# Editing a nanobody against an ester cyclase

The target is an ester cyclase from Pseudomonadota: MLAPSWEDIPLAPGQAAGPEGIKPIIRMLAQAFPDVQIVVHDMIQELGRIAARAEISGTHLCEIFGIAPTGKKVSFRLHEFHVLEDGRLITTWHMEDWFGLFLQLGQFPPQA

The starting binder is a nanobody of 118 residues: QVQLVETGGGLVQAGGSLRLSCATSGFDLDDGRAGWYRQAPGKERELVASILYDDEIAYADSVKGRFTISRDNAKNTISLEMNSLKPDDTAVYYCNIKKIYQINSPNWGQGTQVTVSS

Folding the sequences together gives this model.
């Protein structure tokens, strides 16, 4: 579904551009949250543009971002805007509620 | 058409062992995740064990050290060796597969009952 020139905006630290560059990020999530699911709650499409309101959920069973597994079930929001061309995605702007995730994993407020 | 069939459930005394097997068809595991879940009456379905296509494994804390997940891609099977079984392990066990680089729903089997008597 992704075009070879697909742009993921923004790139995570260390993420390579393009469709191959996102795979290590996806694998990292699937490793840390083996039951990871993404549910699209709402989607709007018009003239080659897609807006998606989604939610990522899973159980934290392996280390991620330097955080030892907590066993906690987590859920955080994902909003994406896509550009479609010739049936393929060429651009994705995305925003994840990482702060909400880290709060659920006990990272905020910092422990005294 | 993806199909999953769980076998190997049954009644066993506490401390016993069972081996569950999941026969899969219509699914290529090259970029997939396989897992075992369980659901006891009145409880939510919970992840027990998972294995990624590159053999990365995770276990729920409640089964760590007692259960072992494995897969055999040539035989299209996913197995769960369950040792030192406890009455709390009583549940319907489901195998599950999903591609991780594509947006799709997980594929579930019909489940196999495991009952551990004290």

The site combines a helical stretch of the target, carrying K23, I26, R27, A30 and Q31, with loop residues P34, D35, V36 and L61. The nanobody meets it with its three binding loops, CDR1 to CDR3, and with framework residues such as Y37 and L47. Numbering is sequential along each chain, with no antibody scheme.

Every structure and outcome here is computed, and none is measured. Each candidate edits the working design, the best nanobody so far, and is compared with it.

## 1. Positions 33 and 101

In CDR1, R33 rests on target P34 and hydrogen-bonds to its backbone. In CDR3, Y101 lies against target K23 and I26. What happens with R to G at position 33 and Y to L at position 101?

Prediction: Binding is much weaker, and the starting design stays. No reliable bound arrangement emerges. Both side chains shrink, so lost surface is a plausible cause.

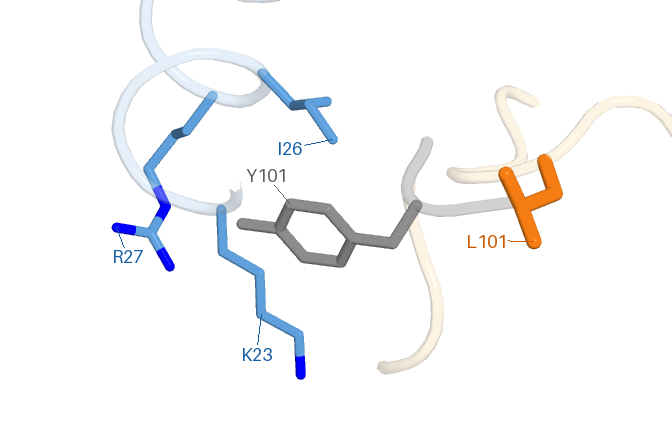
Y to L at position 101, overlaid on the earlier pose, with the old side chain gray, the new one orange and target K23, I26 and R27 blue. In every panel, a dashed line is a polar contact in that particular model; some don't hold up in repeat predictions, and the text doesn't count them.

## 2. Positions 33, 50, 54 and 101

Besides the contacts of R33 and Y101, CDR2 has S50 against target P34 and D54 in a salt bridge with target R27. How does the nanobody take R to T at position 33, S to A at 50, D to P at 54 and Y to W at 101?

Prediction: The set is expected to hurt badly and is dropped. The complex cannot be placed with confidence. Proline removes a charge and constrains the backbone, but any of the edits could contribute.

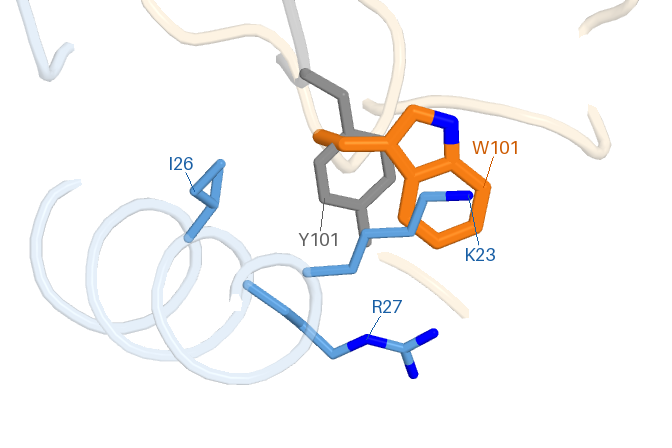
Y to W at position 101, beside target K23, I26 and R27.

## 3. Positions 50 and 53

S50 meets target P34, while Y53 only grazes target R27. What follows from S to Q at position 50 and Y to N at 53?

Prediction: Binding weakens sharply, so neither edit is kept. The docking is uncertain; glutamine may be too long for the space beside target P34.

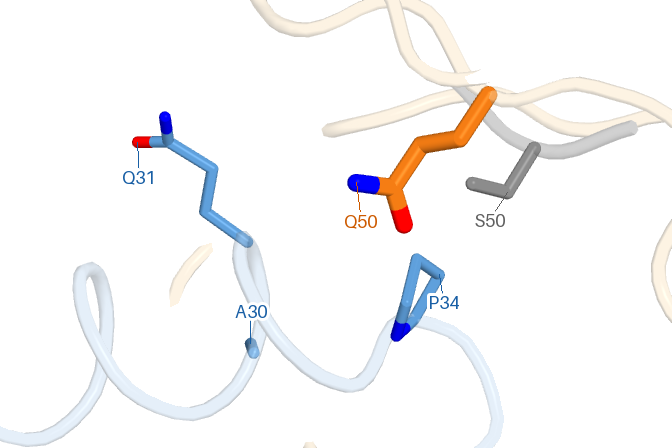
S to Q at position 50, near target A30, Q31 and P34.

## 4. Positions 53 and 101

Y53 skims target R27, and Y101 covers target K23 and I26. What about Y to F at position 53 with Y to K at 101?

Prediction: This pair is expected to hurt greatly and is discarded. No dependable pose results. Lysine brings positive charge toward target K23 and R27, which may repel it.

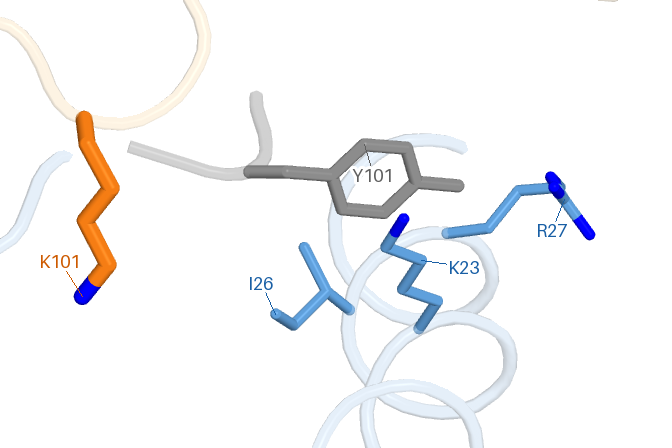
Y to K at position 101, overlaid on the earlier pose beside target K23, I26 and R27.

## 5. Positions 52 and 53

L52 sits against target R27 and Q31, next to the lightly engaged Y53. How do L to F at position 52 and Y to D at 53 compare?

Prediction: Binding is stronger, and this becomes the working design. F52 extends its contact to target A30, while D53 forms a salt bridge with target R27. A broader hydrophobic face and a complementary charge could both help.

Elsewhere, nanobody I103 gains target I26, V36 and Q37. Nanobody R33 stops resting on target P34, I100 leaves target A30, and E44 loses its salt bridge with target K73.

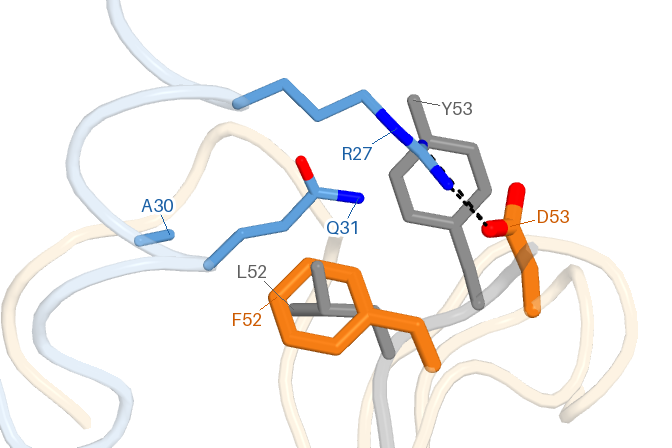
L to F at position 52 and Y to D at 53, with target R27, A30 and Q31.

## 6. Positions 98 and 101

In CDR3, K98 now only brushes target P34 and V36, while Y101 still meets target K23 and I26. What comes of K to R at position 98 and Y to F at 101?

Prediction: Binding is weaker, and the working design stands. Yet R98 hydrogen-bonds to the backbone of target V36, and F101 keeps the tyrosine's neighbors. The contacts do not explain the decline.

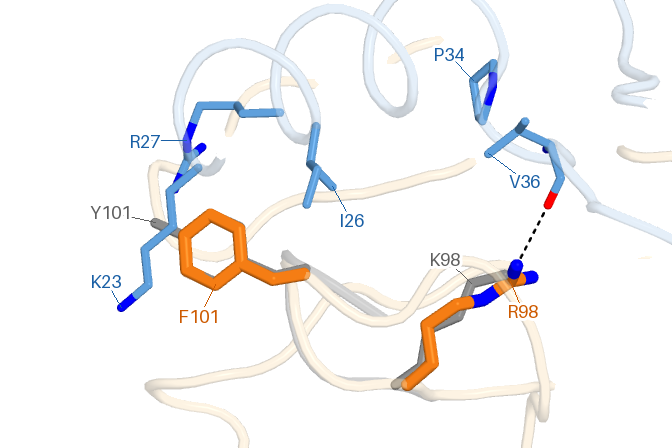
Y to F at position 101 and K to R at 98, with target K23, I26, R27, P34 and V36.

## 7. Positions 32, 33, 105 and 106

R33 hydrogen-bonds to the backbone of target P34, while G32, S105 and P106 have no lasting target contact. What is the effect of G to Y at position 32, R to N at 33, S to Y at 105 and P to N at 106?

Prediction: The edits are expected to help, and all are carried forward. N33 merely grazes target A30, and the others still make no consistent contact, so the benefit may come from reshaped loops.

Nanobody D31 gains a salt bridge with target R27, F52 reaches target P34, and K98 meets target D35. Meanwhile, nanobody D54 loses its bridge to target R27, and E56 loses its hydrogen bond and close contact with target Q31.

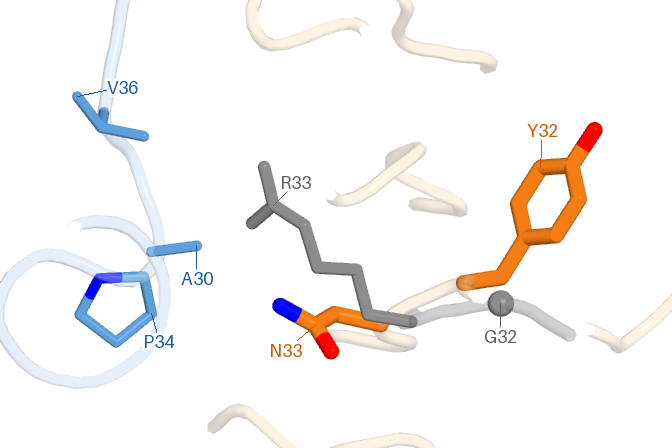
R to N at position 33 and G to Y at 32, with target A30, P34 and V36.

## 8. Positions 53, 54, 58 and 101

D53 pairs with target R27, D54 brushes target Q31, and A58 contacts target L61. Y101, still against target K23 and I26, now also hydrogen-bonds to target R27. What do D to G at position 53, D to K at 54, A to D at 58 and Y to F at 101 do?

Prediction: Binding falls steeply, and the candidate is set aside. Its placement is unreliable. Removing acids near target R27 and putting a charge beside the hydrophobic target L61 are both plausible costs.

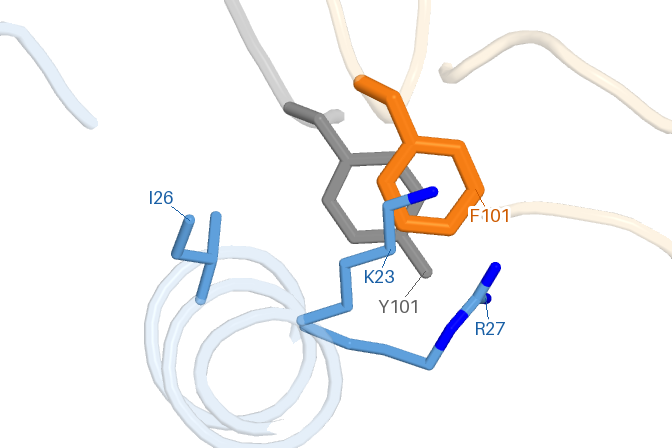
Y to F at position 101, overlaid on the earlier pose beside target K23, I26 and R27.

## 9. Positions 58, 98, 101 and 106

K98 lies along target D35 and V36, hydrogen-bonding to the latter's backbone. A58 meets target L61, Y101 meets the target helix, and N106 makes no regular contact. How does the design fare with A to M at position 58, K to I at 98, Y to W at 101 and N to Q at 106?

Prediction: Binding is far weaker, so nothing is kept. No convincing complex emerges. Isoleucine's side chain cannot donate a hydrogen bond, and the larger methionine and tryptophan may crowd the interface.

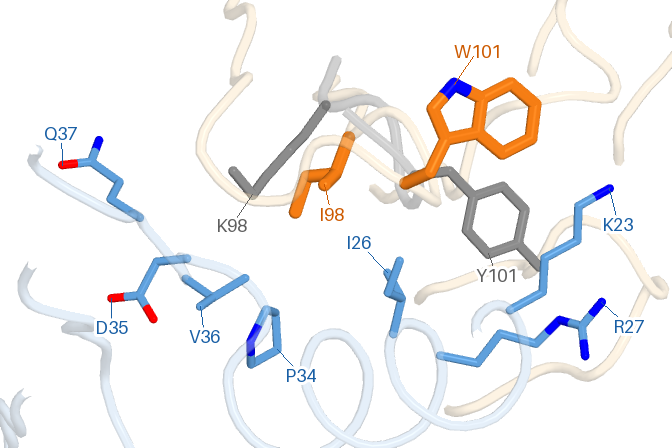
Y to W at position 101 and K to I at 98, with target K23, I26, R27 and P34 through Q37.

## 10. Positions 58 and 101

A58 touches target L61, and Y101 touches target K23, I26 and R27. What happens with just A to L at position 58 and Y to F at 101?

Prediction: The pair is expected to hurt severely and is dropped. L58 still meets target L61, and F101 keeps target K23 and I26 without the hydrogen bond to R27. Nanobody F52 gains target C62, but nanobody D31, L47 and S50 lose target R27, D35 and P34, respectively. The bulkier leucine may shift the whole binding face.

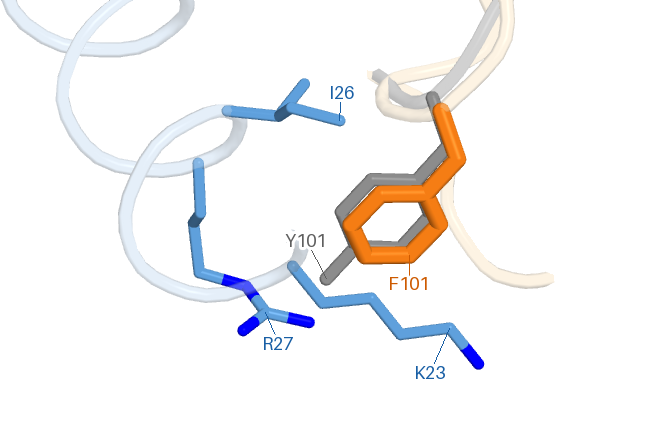
Y to F at position 101, beside target K23, I26 and R27.

## 11. Positions 58, 100, 102 and 103

A58 rests on target L61, I100 on target R27, and I103 on target I26 and V36 through I38. Q102 has no stable contact. What results from A to P at position 58, I to V at 100, Q to E at 102 and I to P at 103?

Prediction: Binding is much weaker, and the working design holds. P58 spreads onto target P34 and C62, V100 only skims target I26 and A30, E102 stays unengaged, and P103 retains target V36 and I38. Nanobody F52 trades target P34 for R27, and L47 loses target D35. Proline at 58 may be displacing these neighbors.

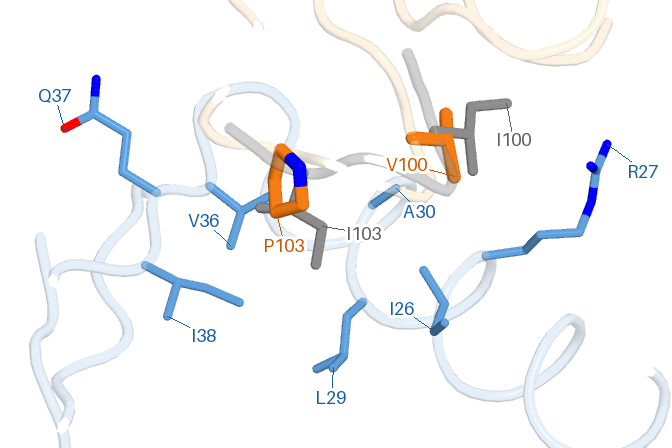
I to P at position 103 and I to V at 100, with target I26, R27, L29, A30 and V36 through I38.

## 12. Positions 50, 58, 59 and 106

S50 contacts target P34, A58 contacts target L61, Y59 grazes that same leucine, and N106 is unengaged. What about S to H at position 50, A to P at 58, Y to G at 59 and N to P at 106?

Prediction: These edits are expected to do major harm and are left behind. The pose is uncertain. Histidine may crowd target P34, and adjacent proline and glycine could disturb the nanobody's backbone.

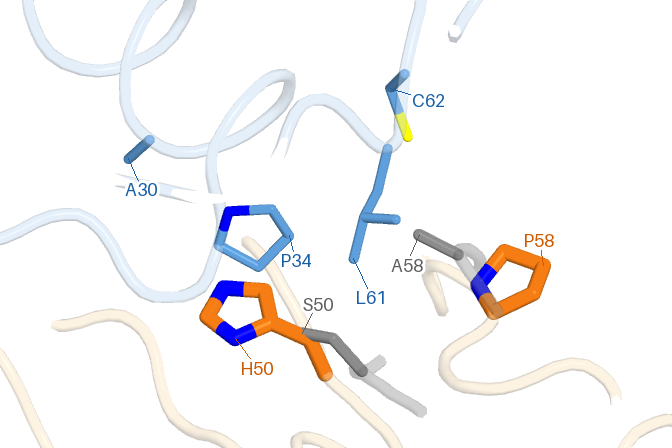
S to H at position 50 and A to P at 58, with target A30, P34, L61 and C62.

## 13. Positions 52, 100, 101 and 106

F52 covers target A30, Q31 and P34. I100 leans on target R27, Y101 spans target K23, I26 and R27, and N106 has no steady partner. How do F to S at position 52, I to Q at 100, Y to D at 101 and N to Y at 106 play out?

Prediction: Binding drops sharply, and the edits are discarded. No trustworthy docking is found. Swapping large hydrophobic surfaces for polar groups probably removes too much packing, even with an aspartate near the target's positive charges.

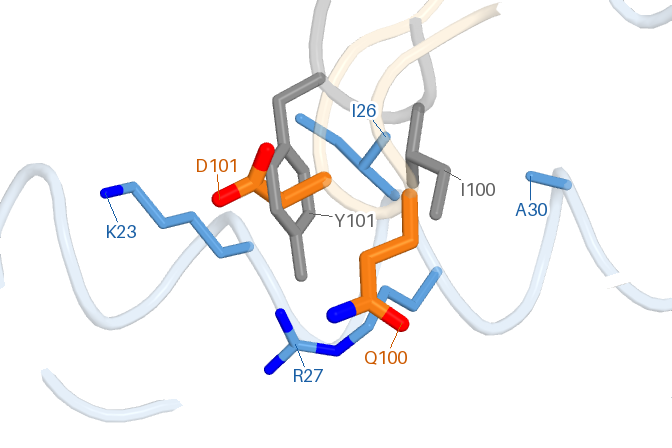
Y to D at position 101 and I to Q at 100, with target K23, I26, R27 and A30.

## 14. Positions 56, 57, 101 and 103

E56 brushes target Q31, and I57 has no consistent contact. Y101 meets target K23, I26 and R27, while I103 meets target I26 and V36 through I38. What follows from E to S at position 56, I to T at 57, Y to F at 101 and I to P at 103?

Prediction: Binding is stronger, making this the working design. F101 lies against target K23, I26 and R27, and P103 narrows its contact to target I38. S56 and T57 stay peripheral. Nanobody D54 gains a hydrogen bond to target Q31, and F52 exchanges target A30 for C62.

F101 and P103 both appear in earlier candidates with weaker predicted binding, so their value seems to depend on the accompanying edits.

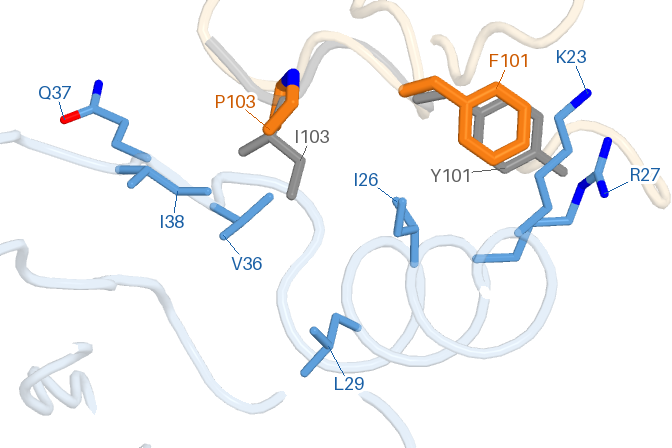
Y to F at position 101 and I to P at 103, with target K23, I26, R27, L29 and V36 through I38.

## 15. Positions 53, 54, 56 and 59

D53 forms a salt bridge with target R27, and D54 hydrogen-bonds to target Q31. S56 and Y59 lightly touch target Q31 and L61, respectively. What comes of D to L at position 53, D to A at 54, S to D at 56 and Y to N at 59?

Prediction: The set is expected to hurt heavily and is not kept. The bound arrangement is unresolved. Leucine and alanine cannot reproduce the aspartates' polar contacts, a likely part of the loss.

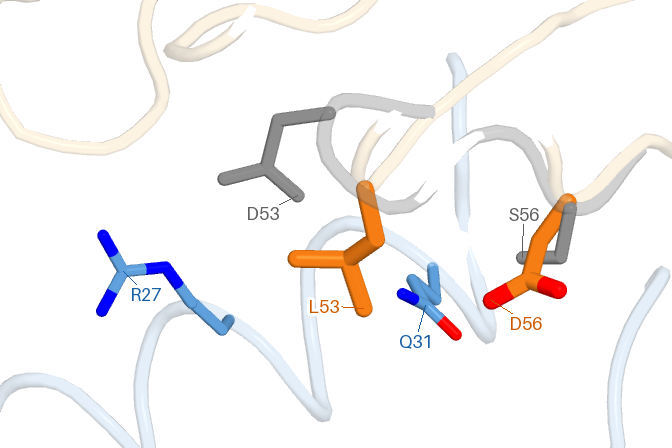
D to L at position 53 and S to D at 56, overlaid on the earlier pose with target R27 and Q31.

## 16. Positions 31 and 101

Nanobody D31 pairs with target R27, and F101 covers target K23, I26 and R27. What do D to N at position 31 and F to H at 101 change?

Prediction: Binding is weaker, so the working design stays. Neutral N31 makes no lasting contact, and the smaller, more polar H101 keeps only target K23. Both losses could matter. Nanobody D54 and K98 also loosen their hold on target Q31 and V36, while P103 moves from target I38 to I26.

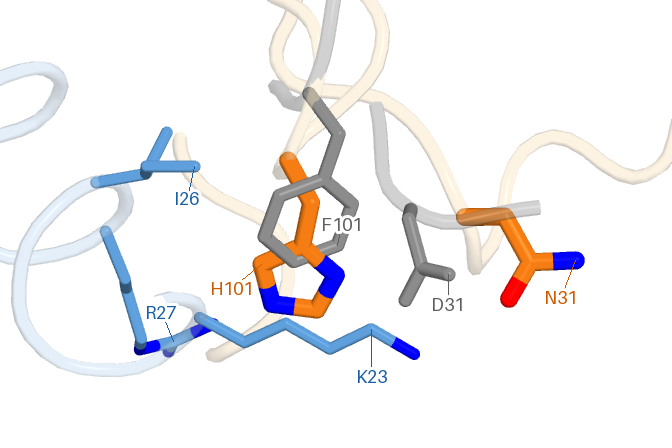
F to H at position 101 and D to N at 31, with target K23, I26 and R27.

## 17. Positions 31, 50, 59 and 104

Nanobody D31 pairs with target R27, S50 meets target P34, Y59 grazes target L61, and N104 hydrogen-bonds to the backbone of target I38. How do D to G at position 31, S to A at 50, Y to F at 59 and N to H at 104 fare?

Prediction: They are expected to hurt and are dropped. A50 and F59 preserve the old contacts, but G31 and H104 disengage. Nanobody K98 loses target V36, and P103 loses target I38. The missing salt bridge and backbone hydrogen bonds are the likeliest causes.

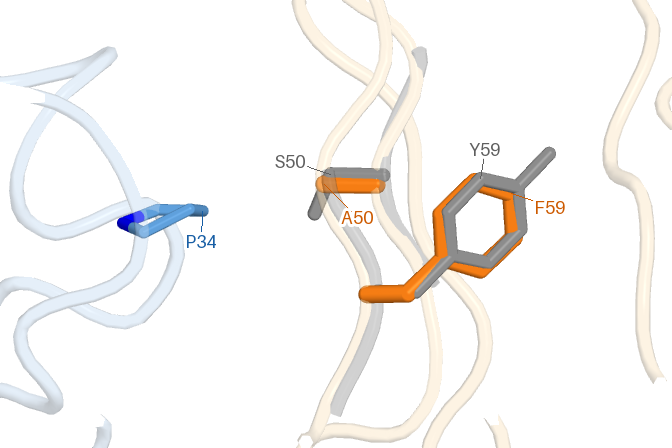
S to A at position 50, beside target P34.

## What this target wants

The best design is candidate 14, which also carries the edits of candidates 5 and 7. Its modelled interface is confident, and its predicted binding is much stronger than the start's.

Its sequence is: QVQLVETGGGLVQAGGSLRLSCATSGFDLDDYNAGWYRQAPGKERELVASIFDDDSTAYADSVKGRFTISRDNAKNTISLEMNSLKPDDTAVYYCNIKKIFQPNYNNWGQGTQVTVSS

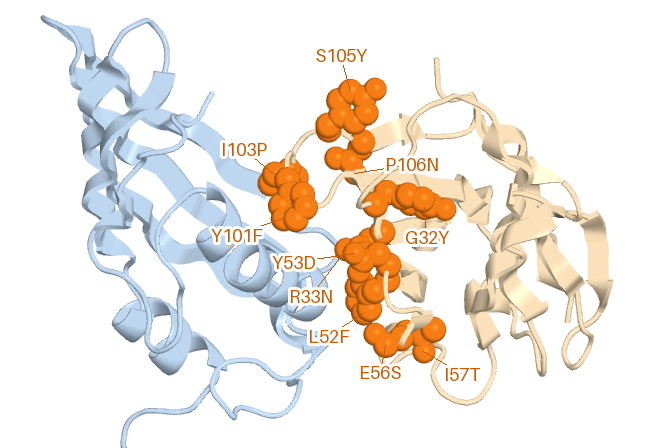
The final complex, with the target pale blue, the nanobody pale orange and side chains that differ from the start as orange spheres.

The predictions favor acids at nanobody positions 31 and 53, facing target R27, and a hydrogen-bonding partner at 54 for target Q31. They favor phenylalanine at 52, against target Q31, P34 and C62, and phenylalanine or tyrosine at 101, over target K23, I26 and R27, with hydrophobic I100 alongside.

Nanobody K98 and N104 supply hydrogen bonds to the backbone of target V36 and I38, and P103 rests on the latter. Framework Y37 meets target D35, and L47 spans target P34, D35 and L61. Small residues seem to suit nanobody positions 50 and 58.

Since no edit is tested alone, these preferences are inferences. The predictions argue against adding bulk at 50 or 58, removing the acids around target R27, or replacing the rings at 52 and 101 with small or charged side chains.